The starting design is a 63-residue minibinder that lays two helices against a largely helical surface of its target, a NusB family protein from Neorickettsia.

Target sequence: MLSKRRIARLLSVEVCYSSYFSDLDQNVLLKKALDLHDVSYMRKYDPTLLDPLLELCFSNLELDAQVIERFLSEDWNINRIDNLKLSILRVAISELRLTGLEQKNLVIDEYVTLSRLFLPMQDSNFINAILDKLAGEIERSPGEK

Starting binder sequence: SELEAFEDYLQFFLAFAQDVAASAEARARRRGTRRSLRNKRLAERVVRDTERALRDVQRELAQ

Predicted starting complex, target first:
């Protein structure tokens, strides 16, 4: 059985992915995602993680896109970036913003583990490398003074 | 088991990804724009990656 926090992360990735293909708001997308799952344990997500992840993911869309885009332009072999990979990155950066960089390795490890559910090994390794750089970018610009 | 829960999730996600890809294909046929064609190709890649992931989990469960 998946942990309540892992369920929250998976649902967040799913809602973010759906948003690339729909104009529906995040709460409607979450309801639709929950209605489509056959297993009732997905409704047992941890709302103390899910709610702020979705809020940060959608409220920081432009800021996170700028940070992600800068890294993508530095790695021209990024033709493998699809909306699912982007969704994993957006949710991961949102959790990094939520928990702070003190626990960055734990957060990165979790999203790399989750990415291995969907992606081949080389793509998961790519996610790891990107998240390390994204965490470093946030660290260098923590609210520039 | 956690692995069985992952298989159940991936079977759902595969069906979901296939529906998204079908919608992206229909939009690409209607509009023919570079963006709609890109979205179709990327959605199809997600389906293939999910199919592989599901096969990998099923293989592990069979051990």
């Amino acid at each position: 059985m998946l942990s309540k926090r892992r369920i929250a992360r998976l649902l967040s990735v799913e809602v973010c992915y759906s948003s690339y293909f729909s104009d529906l708001d995040q709460n409607v997308l979450l309801k639709k995602a929950l209605d489509l799952h056959d297993v009732s344990y997905m409704r047992k997500y941890d709302p103390t993680l899910l709610d702020p992840l979705l809020e940060l993911c959608f409220s920081n869309l432009e800021l996170d896109a700028q940070v992600i885009e800068r890294f993508l332009s530095e790695d021209w072999n990024i033709n493998r970036i699809d909306n699912l990979k982007l969704s994993i990155l957006r949710v991961a950066i949102s959790e990094l913003r939520l928990t702070g960089l003190e626990q960055k390795n734990l957060v990165i490890d979790e999203y790399v583990t989750l990415s291995r559910l969907f992606l081949p090994m080389q793509d998961s390794n790519f996610i790891n490398a990107i998240l390390d750089k994204l965490a470093g970018e946030i660290e260098r610009s923590p609210g520039e003074k | 088991s956690e692995l069985e829960a992952f298989e159940d999730y991936l079977q759902f996600f595969l069906a979901f990804a296939q529906d998204v890809a079908a919608s992206a294909e229909a939009r690409a046929r209607r509009r023919g724009t570079r963006r709609s064609l890109r979205n179709k190709r990327l959605a199809e890649r997600v389906v293939r990656d999910t199919e592989r992931a599901l096969r990998d989990v099923q293989r592990e469960l069979a051990q």

The binder's first helix presents a row of aromatic side chains. Y9 lies against target L10, H37, M42 and F118, F12 against target E14, L36 and H37, F13 against target L84 and F118, and F16 against target Y17 and S18. Binder V20, together with A43 and V46 from the second helix, meets the target's Y17 and F21 patch. Nothing here has been measured, and all structures and changes in binding are computational predictions. Each variant is built on the running best, initially the starting design, and compared with it.

## Variant 1: position 38

Mutating R to M at position 38 is predicted to leave affinity about the same. This arginine on the binder's second helix only grazes target I81, and methionine finds no lasting partner, so little is lost or gained. The mutation is not kept.

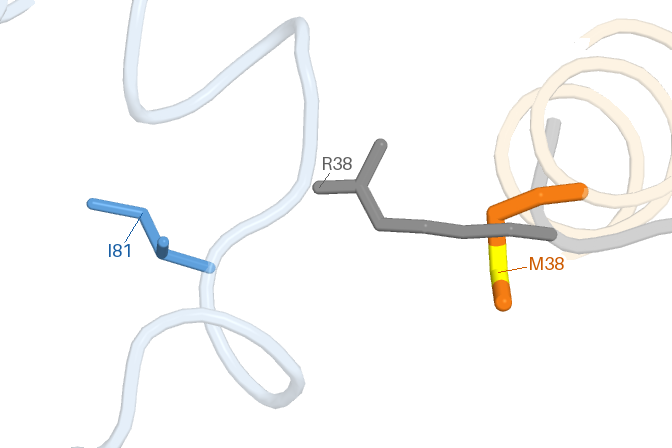
R to M at position 38 near target I81, with the old side chain in gray, the new one in orange and the target residue in blue. Here and below, any dashes link polar atoms that lie close in one sampled model; the text goes by what most predictions agree on, which may be fewer bonds.

## Variant 2: position 13

With F to Y at position 13, the design is predicted to bind more weakly. Phenylalanine rests against target L84 and F118, a nonpolar setting that may offer a hydroxyl no hydrogen-bond partner. This reading is tentative because the variant cannot be placed reliably on the target. Phenylalanine stays.

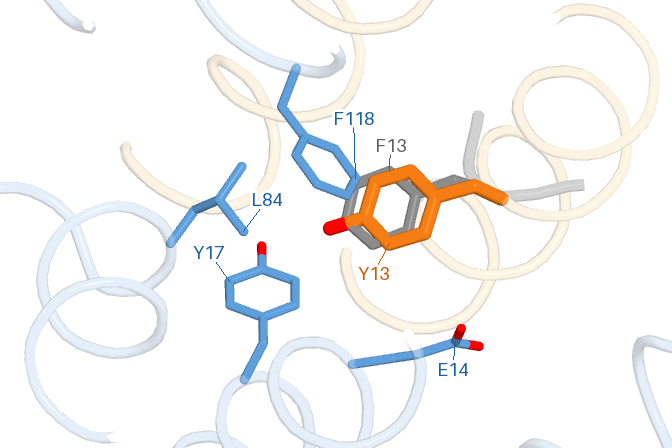
F to Y at position 13, with target E14, Y17, L84 and F118.

## Variant 3: position 49

Changing D to Y at position 49 is expected to reduce affinity. The aspartate, on the binder's second helix, lies near the similarly charged target D82 and D123. Tyrosine removes that apparent repulsion and meets target P120, so the contacts do not explain the loss. Aspartate is retained.

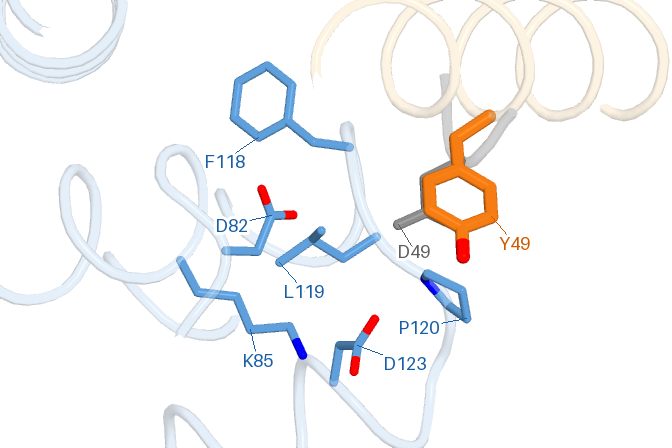
D to Y at position 49, with target D82, P120 and D123.

## Variant 4: position 9

The variant carrying Y to N at position 9 is predicted to bind far more weakly and is set aside. The tyrosine spans target L10, H37, M42 and F118. Asparagine is probably too short and polar to cover this surface, although its contacts are unknown because the modelled placement is uncertain.

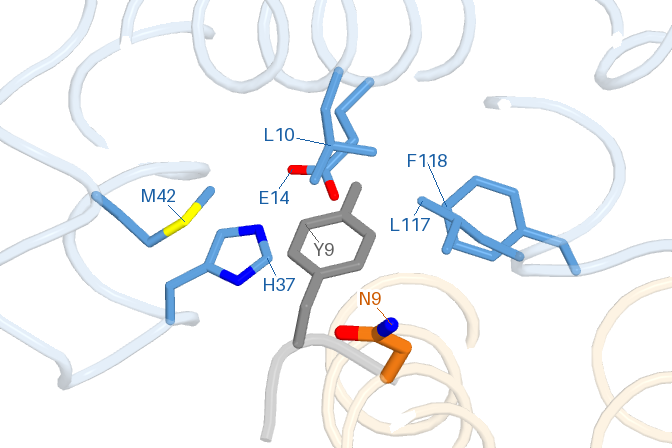
Y to N at position 9, with target L10, H37, M42 and F118.

## Variant 5: position 43

A to G at position 43 makes little difference to predicted affinity. Alanine sits against target F21, whereas glycine only brushes target Y17 and F21. Elsewhere, gains and losses may cancel: target L36, for example, gains binder D19 as a partner and loses binder F12. The running best is unchanged.

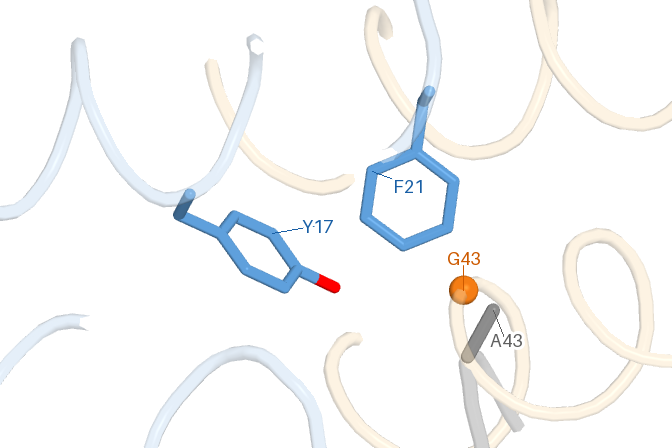
A to G at position 43, beside target Y17 and F21.

## Variant 6: position 49

Weaker binding is predicted for D to I at position 49. Isoleucine takes away the negative charge near target D82 and D123 but makes only glancing contact with target F118, L119 and P120. As with tyrosine, removing the charge brings no net benefit. Aspartate stays, though the contacts give no clear reason for its advantage.

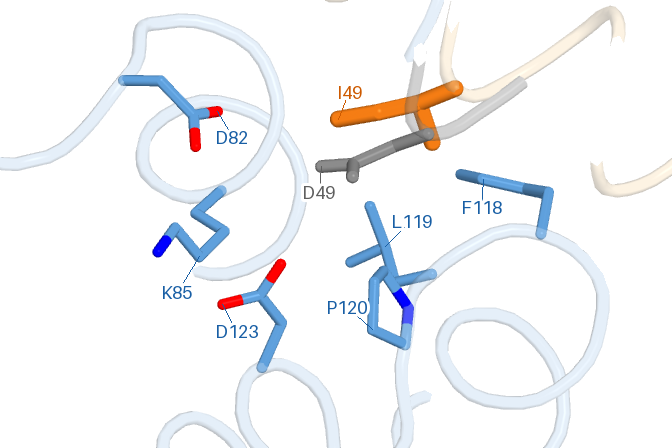
D to I at position 49, with target D82, F118, L119, P120 and D123.

## Variant 7: positions 8, 16 and 52

Together, D to R at position 8, F to W at position 16 and R to D at position 52 are expected to reduce affinity. Either residue at position 8 merely skims target Y41. Tryptophan keeps the contacts with target Y17 and S18, reaches target E14 and L36, and adds a hydrogen bond to S18. Aspartate at position 52, however, gives up the arginine's hydrogen bond to the target L119 backbone and its packing against P120. That loss may outweigh the tryptophan's gains, but the effects cannot be separated. None of the mutations is kept.

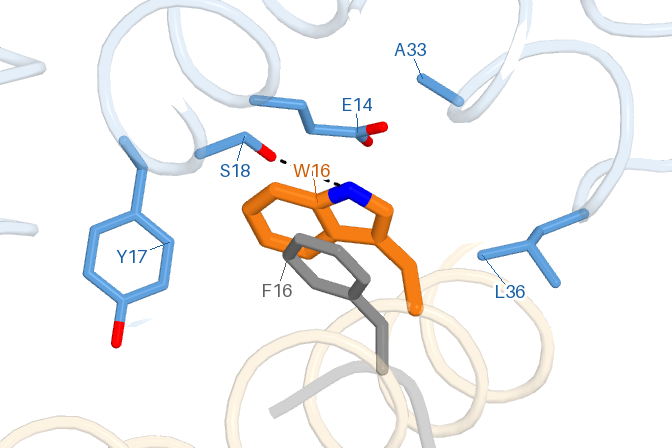
F to W at position 16, with target E14, Y17, S18, A33 and L36.

## Variant 8: position 43

A to F at position 43 is expected to reduce affinity sharply, and alanine is retained. The alanine methyl already touches target F21, and the variant has no dependable bound arrangement. Since glycine is tolerated here, the likely problem is a lack of room for the ring.

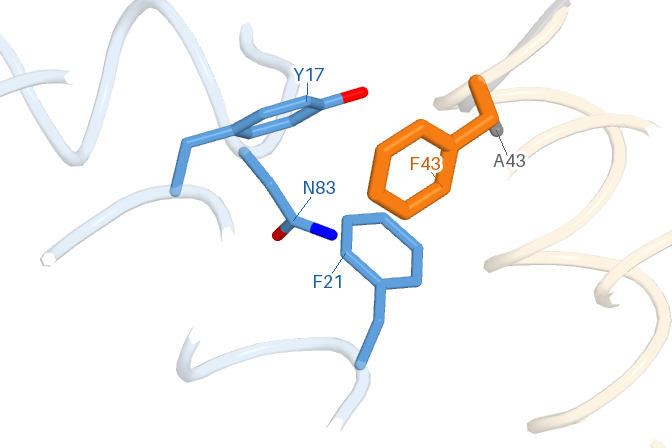
A to F at position 43, laid onto the earlier design's pose, with target Y17, F21 and N83.

## Variant 9: position 13

Much weaker binding is predicted for F to G at position 13. Glycine removes the ring that meets target L84 and F118, and the binder's position on the target becomes uncertain. Taken with the tyrosine variant, this suggests that the site needs bulk without a polar tip. Phenylalanine again stays.

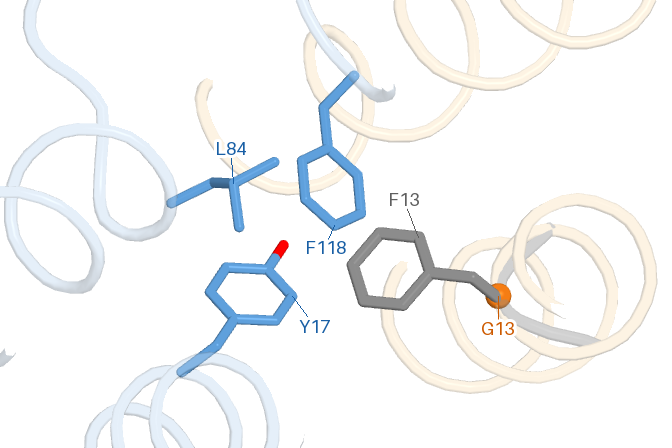
F to G at position 13, laid onto the earlier design's pose, with target Y17, L84 and F118.

## Variant 10: position 53

Predicted affinity holds roughly steady with A to W at position 53. Alanine, late in the binder's second helix, scarcely reaches target L117 and F118. Tryptophan lies across target L117, L119 and P120 and hydrogen-bonds to the L117 backbone. Why this broader contact brings no benefit is unclear, and the mutation is not carried forward.

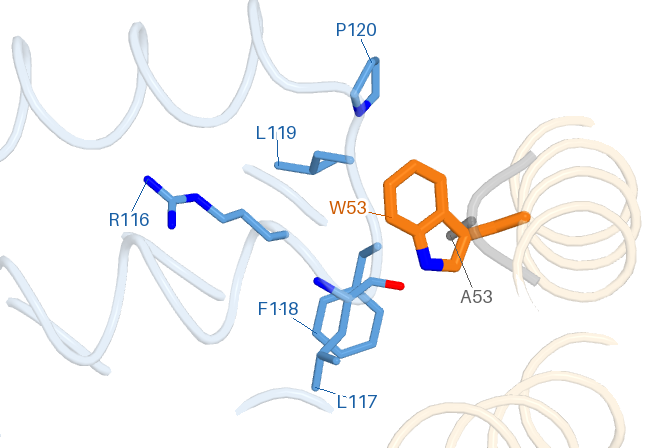
A to W at position 53, with target L117, F118, L119 and P120.

## Variant 11: position 12

With F to G at position 12, the design is predicted to bind far more tightly and becomes the running best. Phenylalanine presses against target E14, L36 and H37, while glycine only grazes the latter two. Other first-helix residues make new contacts: binder A5 with target M1, binder D8 with target Y41, and binder F16 with target A33. The ring may have been propping the helix away from the target, and closer seating could more than repay glycine's usual cost to helix stability.

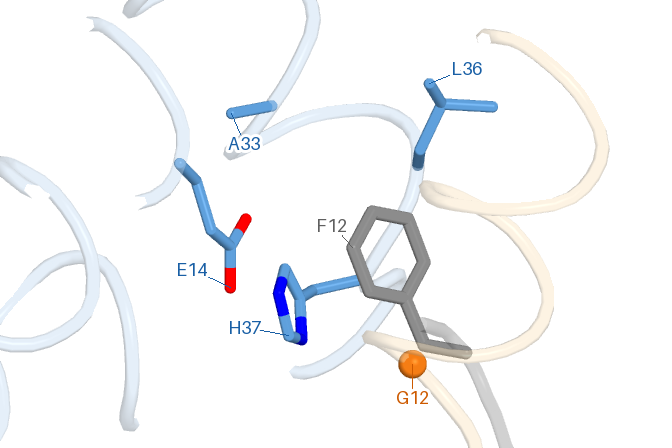
F to G at position 12, with target E14, A33, L36 and H37.

## Variant 12: position 9

Y to Q at position 9 is expected to reduce affinity greatly. In the running best, the tyrosine contacts target L2, L10, H37, M42 and F118 and hydrogen-bonds to target E14. Of these, glutamine keeps only L2. Like asparagine, it appears unable to replace a ring that both fills the site and positions a hydroxyl, so tyrosine remains.

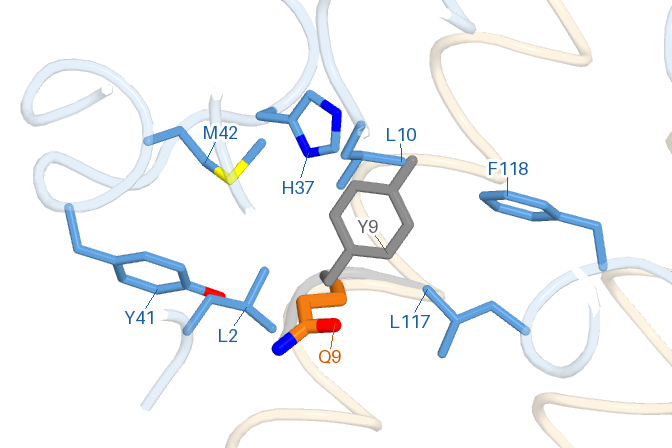
Y to Q at position 9, with target L2, L10, H37, M42 and F118.

## Variant 13: position 2

No appreciable change in affinity is predicted for E to Q at position 2. The glutamate's salt bridge with target R6 gives way to a faint contact, suggesting that this charge pair at the end of the helix contributes little. The running best keeps glutamate.

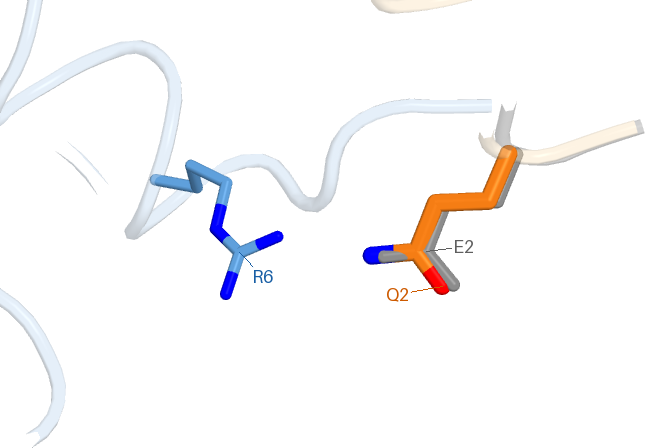
E to Q at position 2, beside target R6.

## Variant 14: position 20

Mutating V to L at position 20 is expected to reduce affinity, so valine stays. Both residues meet target Y17, S18 and F21, but the surroundings shift. Despite some gains on the second helix, binder D19 loses a salt bridge with target K32, and binder F16 loses contact with target Y17. The longer side chain may be displacing its neighbours.

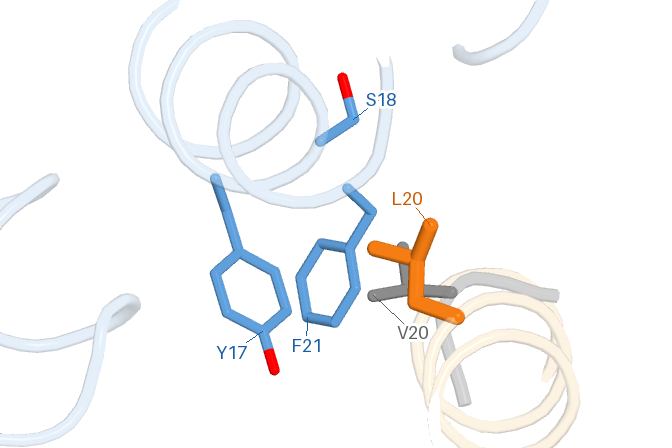
V to L at position 20, with target Y17, S18 and F21.

## Variant 15: position 8

The variant with D to L at position 8 is predicted to bind about as tightly as the running best and is not adopted. Aspartate and leucine both lean on target Y41, a contact that seems to depend little on the side chain's charge.

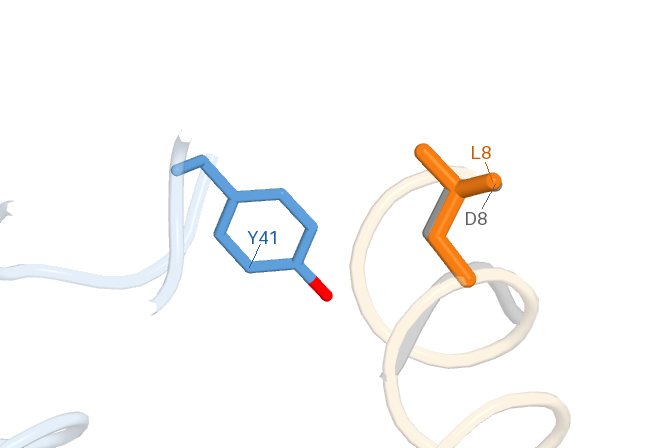
D to L at position 8, beside target Y41.

## Variant 16: positions 6, 17 and 53

Combining F to Q at position 6, A to L at position 17 and A to T at position 53 is expected to enhance affinity. Glutamine gives up the phenylalanine's contact with target L2 but stays against target L117 and hydrogen-bonds to its backbone. Leucine reaches target Y17, where alanine had no stable contact, while threonine, like the alanine it replaces, hardly engages the target. Both the hydrogen bond and the new nonpolar packing are plausible contributors, but neither is tested alone. All three mutations pass into the running best.

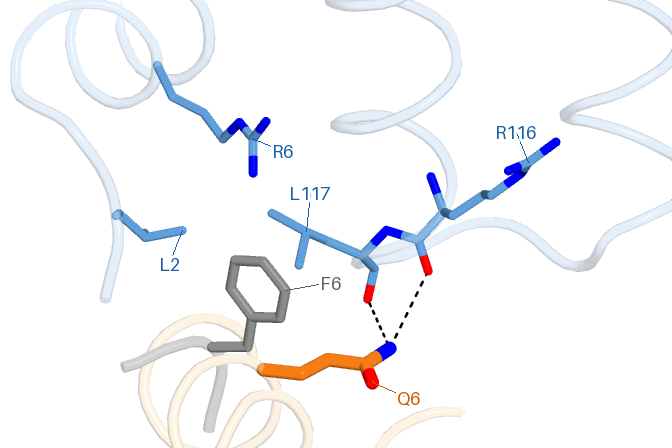
F to Q at position 6, with target L2, R6, R116 and L117.

## Variant 17: positions 17, 31 and 43

L to I at position 17, R to H at position 31 and A to S at position 43 jointly leave predicted affinity much as it is. Isoleucine preserves the contact with target Y17, and serine that with target F21, as might be expected from their similar sizes to the residues replaced. Histidine loses the arginine's salt bridge with target D23. New packing elsewhere, such as binder V46 on target L84, may compensate. The set is not kept.

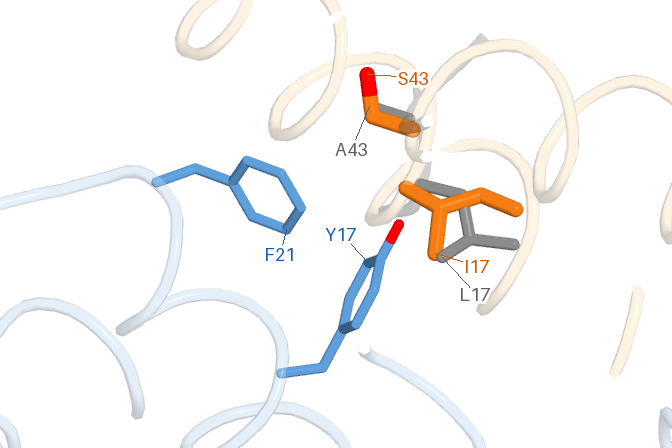
A to S at position 43 and L to I at position 17, with target Y17 and F21.

## Variant 18: position 23

S to D at position 23 is expected to have little effect on affinity. The binder's serine lightly touches target F21 and K32, and aspartate forms a salt bridge with that lysine. The cost of drawing the charges out of water may offset their attraction. Serine remains.

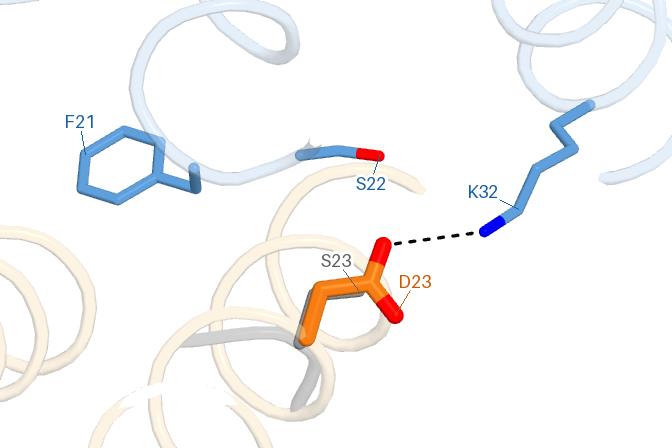
S to D at position 23, with target F21, S22 and K32.

## Variant 19: position 46

With V to A at position 46, the design is predicted to bind more tightly, and the mutation is kept. Valine contacts target Y17, whereas the smaller alanine meets both Y17 and F21. Binder F13 exchanges target L84 for Y17, and binder L17 gains target F21. Trimming the side chain may let both helices settle around these target rings, and alanine also favors helix formation more than valine does.

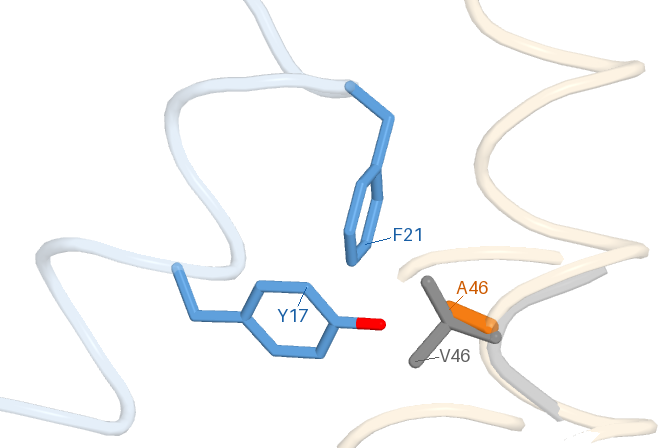
V to A at position 46, with the old binder laid onto the new pose beside target Y17 and F21.

## The resulting design and its interface

Variant 19 is the overall best and is predicted to bind far more tightly than the starting design. It carries F to Q at position 6, F to G at position 12, A to L at position 17, V to A at position 46 and A to T at position 53.

Final binder sequence: SELEAQEDYLQGFLAFLQDVAASAEARARRRGTRRSLRNKRLAERAVRDTERTLRDVQRELAQ

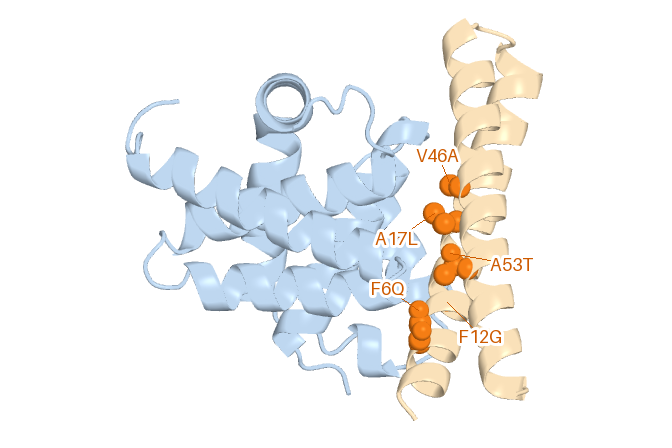
The final complex, with the target in pale blue, the binder in pale orange and the side chains that differ from the start as orange spheres.

The predictions favor aromatic anchors on the binder's first helix. Position 9 calls for tyrosine, which covers target L10, H37, M42, L117 and F118 and hydrogen-bonds to target E14. Position 13 prefers phenylalanine, lying against target E14, Y17 and F118. Binder F16 extends this face toward target S18, K32 and A33, and binder Q6 hydrogen-bonds to the backbone of target R116 and L117, though neither position is varied alone.

Around the anchors, the predictions favor compact side chains. Glycine does far better than phenylalanine at binder position 12. The target's Y17 and F21 are well matched by leucine or isoleucine at binder position 17, valine at 20, a small residue at 43 and alanine at 46.

The changes to avoid are asparagine or glutamine at binder position 9, glycine or tyrosine at 13, leucine at 20, a bulky ring at 43, and tyrosine or isoleucine in place of aspartate at 49. Adding or removing a peripheral salt bridge, as at positions 23 and 2, barely moves predicted affinity. What the predictions reward most is a binder that keeps its anchors and leaves room for the target's own side chains.